The target is a ferritin-like domain-containing protein from Desulfitobacteriaceae: MIRDEISMIRFFDFRGKKGIIMEKYLIRTEMEPQEIYSRLDHVQSDQLPKVRKALRKLHAFEMMAVNIYRMQITAENTDFNRLIIQAMTNEMTHVQDFQAKIYEFGSRPSPTRFFNALLGMFLGLSSRLRGKKAILAMGIWTETKAVEDYQAIISSVRWDKETLDVIKHNLDDEYHHIETLKKVLEQI

The starting design is a three-helix minibinder of 66 residues: MTDEEKIEAAMRKAARGFARLLARMGEMTPEEIKAYLRQVARETFGILGEEAREDLEDWERHILGV

Its first two helices cover a hydrophobic stretch of the target that includes Phe114, Phe115, Leu118, Leu119 and Phe122, while the third adds polar and aromatic contacts. All structures and binding outcomes here are computed, not measured. Each mutant is compared with its parent, the best design up to that point.

The binder's Met25 rests against target Phe122 and Ser126, while its His62 touches Phe61 and hydrogen-bonds to Lys145 and Asp149. Is Met25Leu/His62Asn predicted to bind more tightly, more loosely or the same? Much more loosely, and the mutant cannot be placed with confidence. Both side chains get shorter and may fall short of their partners.

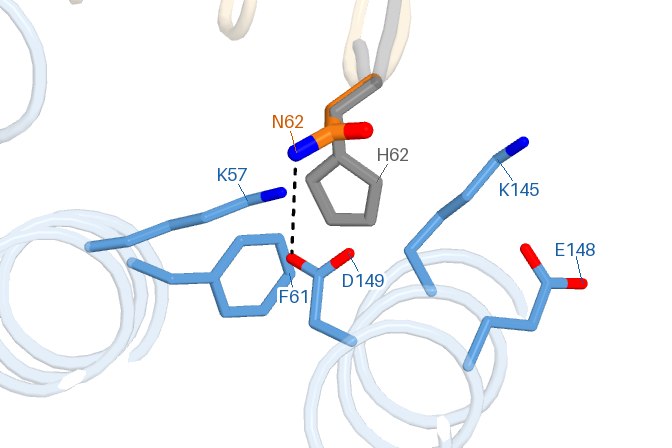
His62Asn near target Phe61, Lys145 and Asp149, with the old side chain gray, the new one orange and target residues blue. In every panel, a dashed line is a polar contact in that particular model; the discussion ignores those that don't recur across predictions.

Binder Leu21 touches target Phe122, and Leu48 meets target Pro111 and Thr112. What does Leu21Ile/Leu48Phe do to the predicted interaction? It loosens it greatly, leaving no reliable pose. Branching near the backbone or a bulky ring could each spoil a fit suited to leucine.

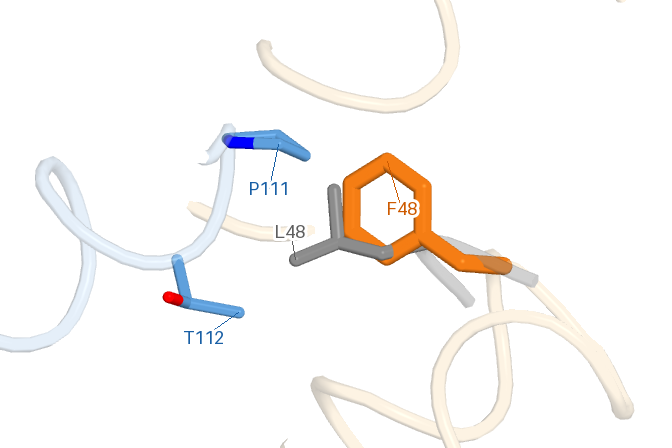
Leu48Phe, overlaid on the parent's pose, beside target Pro111 and Thr112.

Binder Trp59 lies against target Phe115 and Leu119 and hydrogen-bonds to Asn116. Does Leu48Asn/Trp59Ala, which also alters the contact with target Pro111 and Thr112, make the binder less effective in the prediction? Yes, far less, with no dependable placement. Losing so much nonpolar surface is a likely cause, though the two replacements cannot be separated.

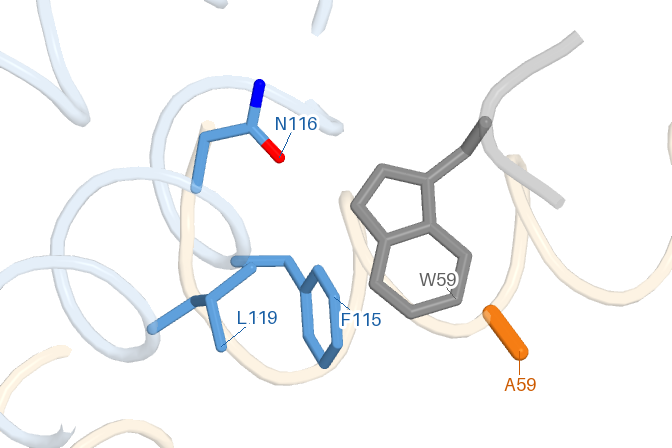
Trp59Ala, overlaid on the parent's pose, with target Phe115, Asn116 and Leu119.

Binder Phe18 nestles among target Phe115, Leu118, Leu119 and Phe122, whereas Leu37 only grazes the last two. How does Phe18Trp/Leu37Ile fare against the parent? Its predicted binding is far worse and its pose uncertain. Tryptophan may be the wrong shape for a site that phenylalanine fills well.

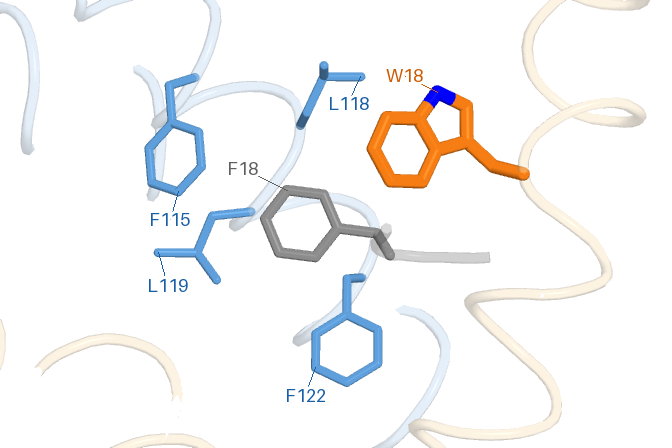
Phe18Trp, overlaid on the parent's pose, among target Phe115, Leu118, Leu119 and Phe122.

Binder Asp3 has no lasting target contact, and Met11 leans on target Phe114 and Leu118. What is the verdict on Asp3Arg/Met11Ala: tighter, looser or the same? Tighter, by prediction, so it becomes the parent. Arg3 brushes target Pro111, and Ala11 keeps Phe114, which binder Ala10 and Thr44 now also reach. Trimming the methionine may let that ring settle closer, although Arg3 could contribute.

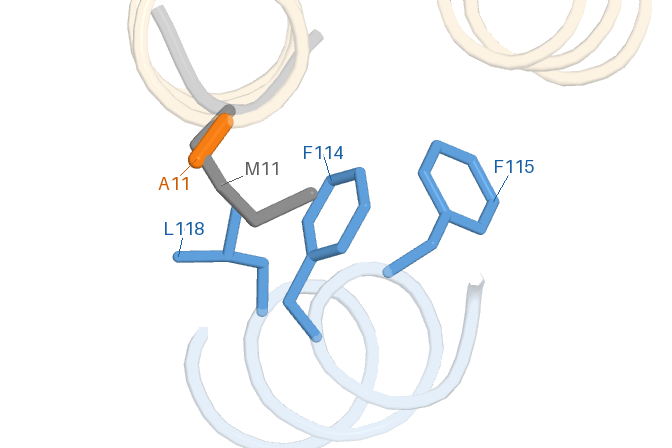
Met11Ala beside target Phe114, Phe115 and Leu118.

In this parent, binder Ala52 skims target Thr112, and Ile63 contacts target Met64 and Leu119. What does Ala52Ile/Ile63Met do to the interaction? It is predicted to loosen it sharply, and no trustworthy pose emerges. Isoleucine may crowd position 52, or flexible methionine may fit less firmly at 63.

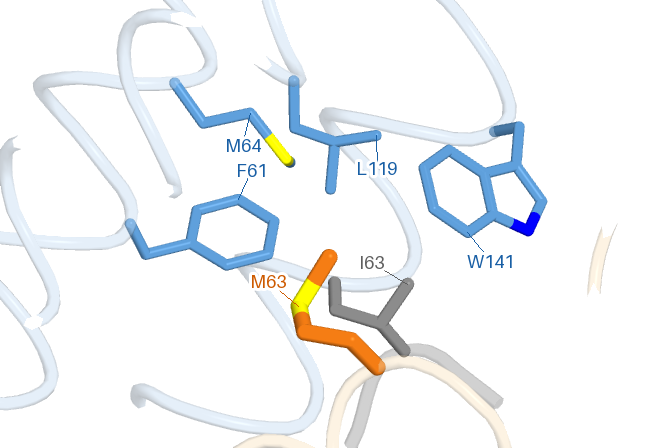
Ile63Met near target Phe61, Met64, Leu119 and Trp141.

Binder Ala11 touches target Phe114, and Phe18 still sits among its four hydrophobic partners. Does Ala11Leu/Phe18Met make the binder less effective? Yes, far less in the model, which cannot settle on a pose. Position 18 loses its ring just as position 11 regains bulk, and either could be responsible.

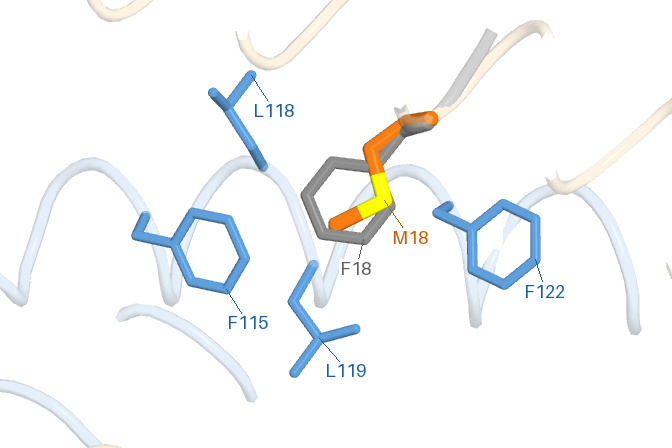
Phe18Met with target Phe115, Leu118, Leu119 and Phe122.

Binder Leu22 meets target Phe122, Leu125 and Ser126, while Ile63 lies by target Met64 and Leu119. How does Leu22Phe/Ile63Phe compare with the parent? It is predicted to bind better and is carried forward. Phe22 keeps the leucine's partners and adds target Met8 and Leu129, whereas Phe63 finds no consistent contact. This suggests, without proving, that the gain comes from covering more hydrophobic surface at position 22.

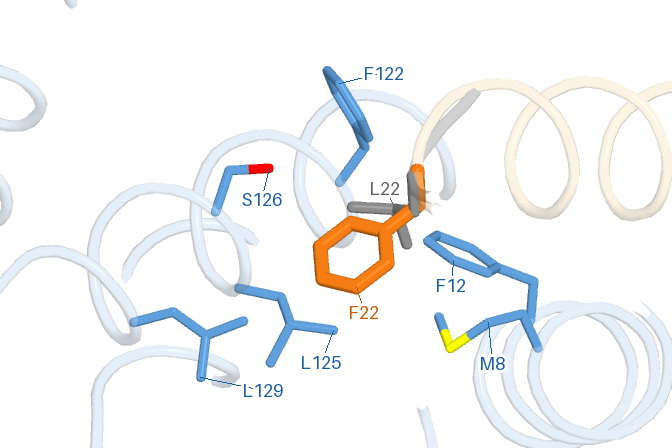
Leu22Phe, with the earlier binder overlaid on the new pose, near target Met8, Phe122, Leu125, Ser126 and Leu129.

Neither Ala9 nor Gly46 of the binder holds a steady contact with the target. Should Ala9Glu/Gly46Ala bind more tightly, more loosely or the same? More tightly, says the prediction, and both replacements stay. Neither new residue engages the target, though binder Phe45 now reaches target Phe114. The contacts explain little, but alanine favors a helix more than glycine does and may steady the second one.

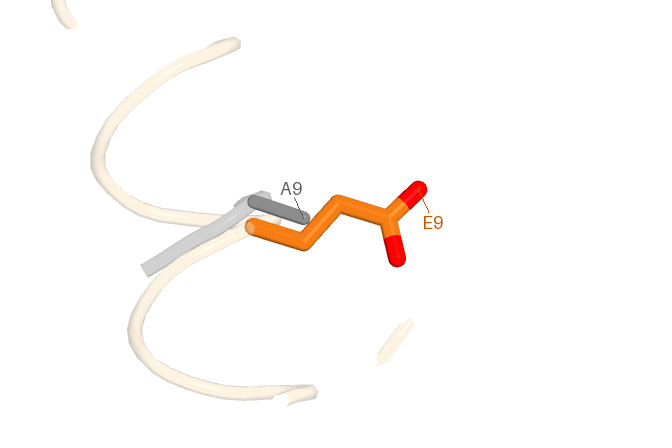
Ala9Glu, with no target residue close enough to draw.

Binder Arg61 sits near the like charge of target Lys57, and in the current model Phe63 touches target Phe61, Met64 and Trp141. What does Arg61Trp/Phe63Tyr do to the predicted interaction? It weakens it greatly. Trp61 finds no partner, while Tyr63 gains a hydrogen bond to target Asn116 but loses Trp141. Binder Ala15 and Phe18 also leave target Phe12. The new bond and relieved repulsion apparently cannot offset the altered packing.

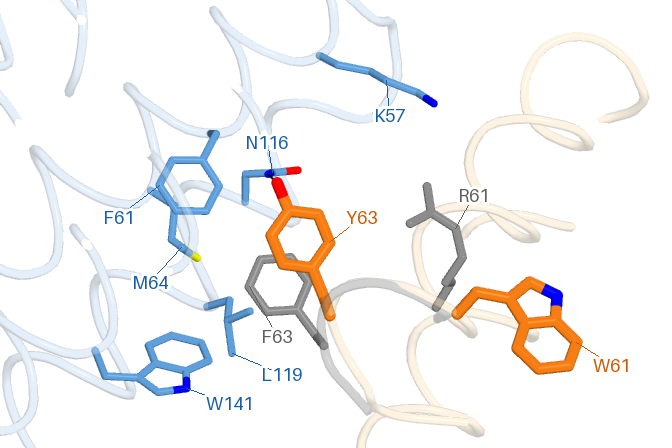
Arg61Trp/Phe63Tyr near target Lys57, Phe61, Met64, Asn116 and Trp141.

Binder Ala41 lies against target Phe115, and Asp55 hydrogen-bonds to target Ser110 and Thr112. Does Ala41Thr/Asp55Phe leave a less effective binder? Yes, far less by prediction, with no convincing pose. Phenylalanine cannot make those side-chain hydrogen bonds, and threonine may crowd the target's ring.

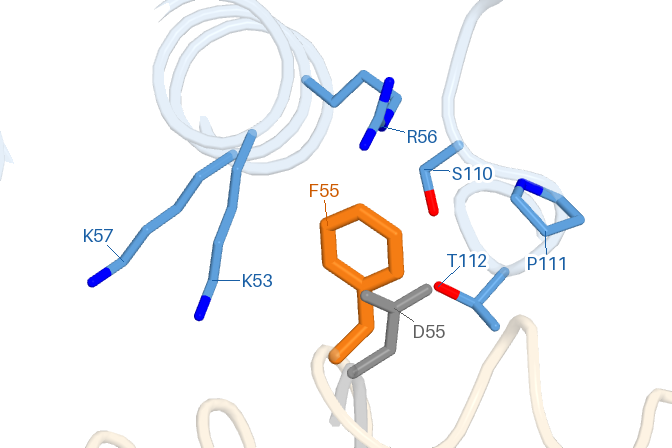
Asp55Phe, overlaid on the parent's pose, near target Lys53, Ser110, Pro111 and Thr112.

Binder Ala15 contacts target Phe12, Asp13 and Leu118, and Ala41 still faces target Phe115. How does Ala15Leu/Ala41Ser fare against the parent? Computed binding is far worse, and the placement is unreliable. Leucine may be too large for its slot, while serine brings a hydroxyl to a nonpolar contact.

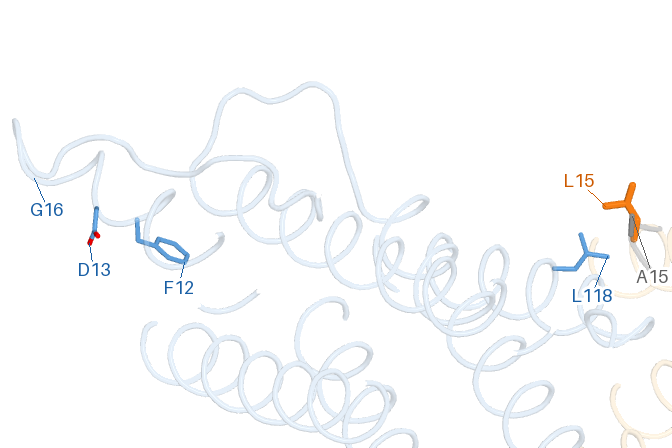
Ala15Leu beside target Phe12, Asp13 and Leu118.

Binder Glu4 only just reaches target Arg108, and Ile7 rests against target Pro111. Is Glu4Gln/Ile7Tyr expected to be tighter, looser or the same? Much looser. Gln4 has no regular contact, Tyr7 merely grazes target Pro111 and Phe114, and binder Ala14 trades Phe114 for Phe115. A poorer fit along the first helix, or the lost attraction to the arginine, could be the reason.

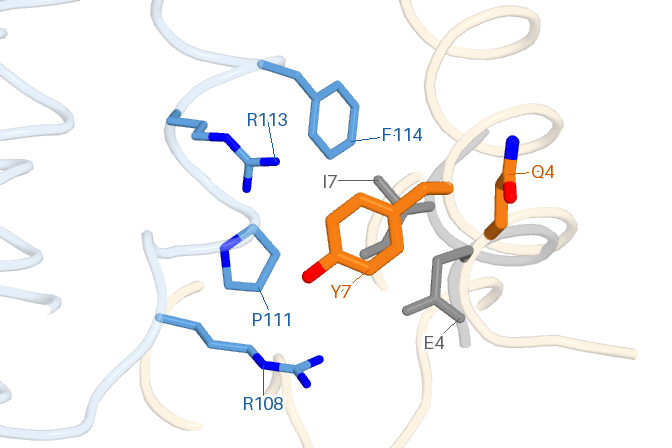
Glu4Gln/Ile7Tyr near target Arg108, Pro111 and Phe114.

Binder Gly17 has no stable target contact, while His62 touches target Phe61 and hydrogen-bonds to Asp149. What does Gly17Ala/His62Phe do to the interaction? It is predicted to tighten it, making this the parent. Phe62 gives up the hydrogen bond and lies against target Trp141, while Ala17 remains out of contact. Aromatic packing, a steadier first helix or both may explain the gain.

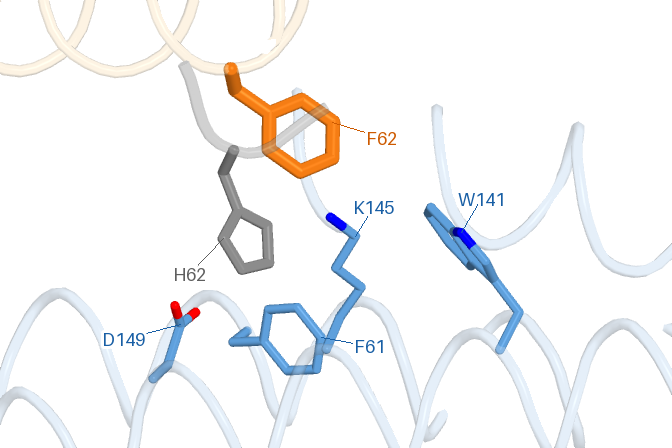
His62Phe among target Phe61, Trp141, Lys145 and Asp149.

Binder Leu37 now contacts target Leu119, and Asp55 retains its bonds to target Ser110 and Thr112. Does Leu37Phe/Asp55Ser make the binder less effective? Yes, far less in the prediction, and the pose shifts. Phe37 adds target Phe122 while binder Phe18 loses it, and Ser55 bonds only to Thr112. The new ring may displace Phe18, and serine probably anchors the target loop less well.

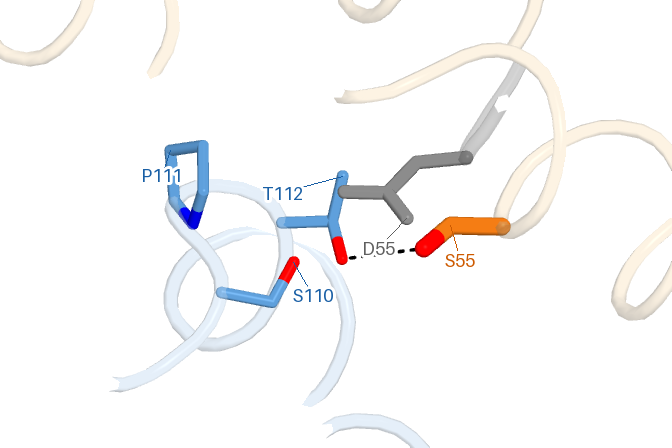
Asp55Ser beside target Ser110, Pro111 and Thr112.

The best design carries Asp3Arg/Ala9Glu/Met11Ala/Gly17Ala/Leu22Phe/Gly46Ala/His62Phe/Ile63Phe. It is predicted to bind far better than the start, with a confidently modelled interface.

Its sequence is: MTREEKIEEAARKAARAFARLFARMGEMTPEEIKAYLRQVARETFAILGEEAREDLEDWERFFLGV

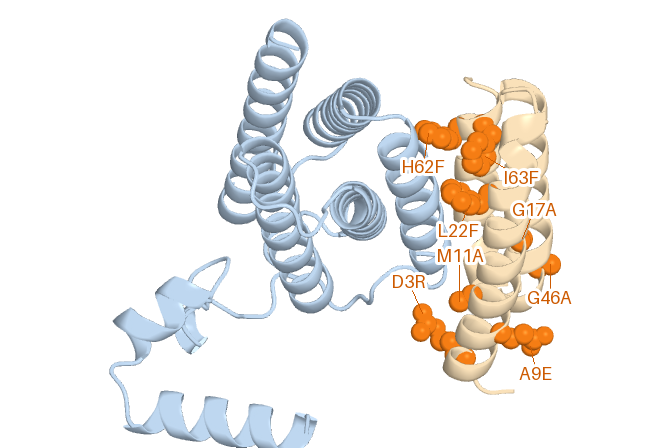
The final complex, with the target pale blue, the binder pale orange and side chains that differ from the start as orange spheres.

The predictions favor close hydrophobic coverage of the target from Phe114 to Leu129, though paired replacements leave individual contributions uncertain. Binder Phe18 sits at the center, with Leu21, Phe22 and Met25 around target Phe122, and Phe45 and Trp59 against target Phe115. Small alanines suit binder positions 10, 11, 14, 15 and 41, where the target's large side chains come close.

At the edges, the models favor binder Ile7 and Leu48 by target Pro111, Asp55 bonding to target Ser110 and Thr112, and phenylalanines at binder positions 62 and 63. Alanine in place of helical glycine also features in improved designs. The predictions argue against enlarging the closely packed alanines, exchanging Phe18, stripping away Trp59, or giving up Asp55's pair of hydrogen bonds.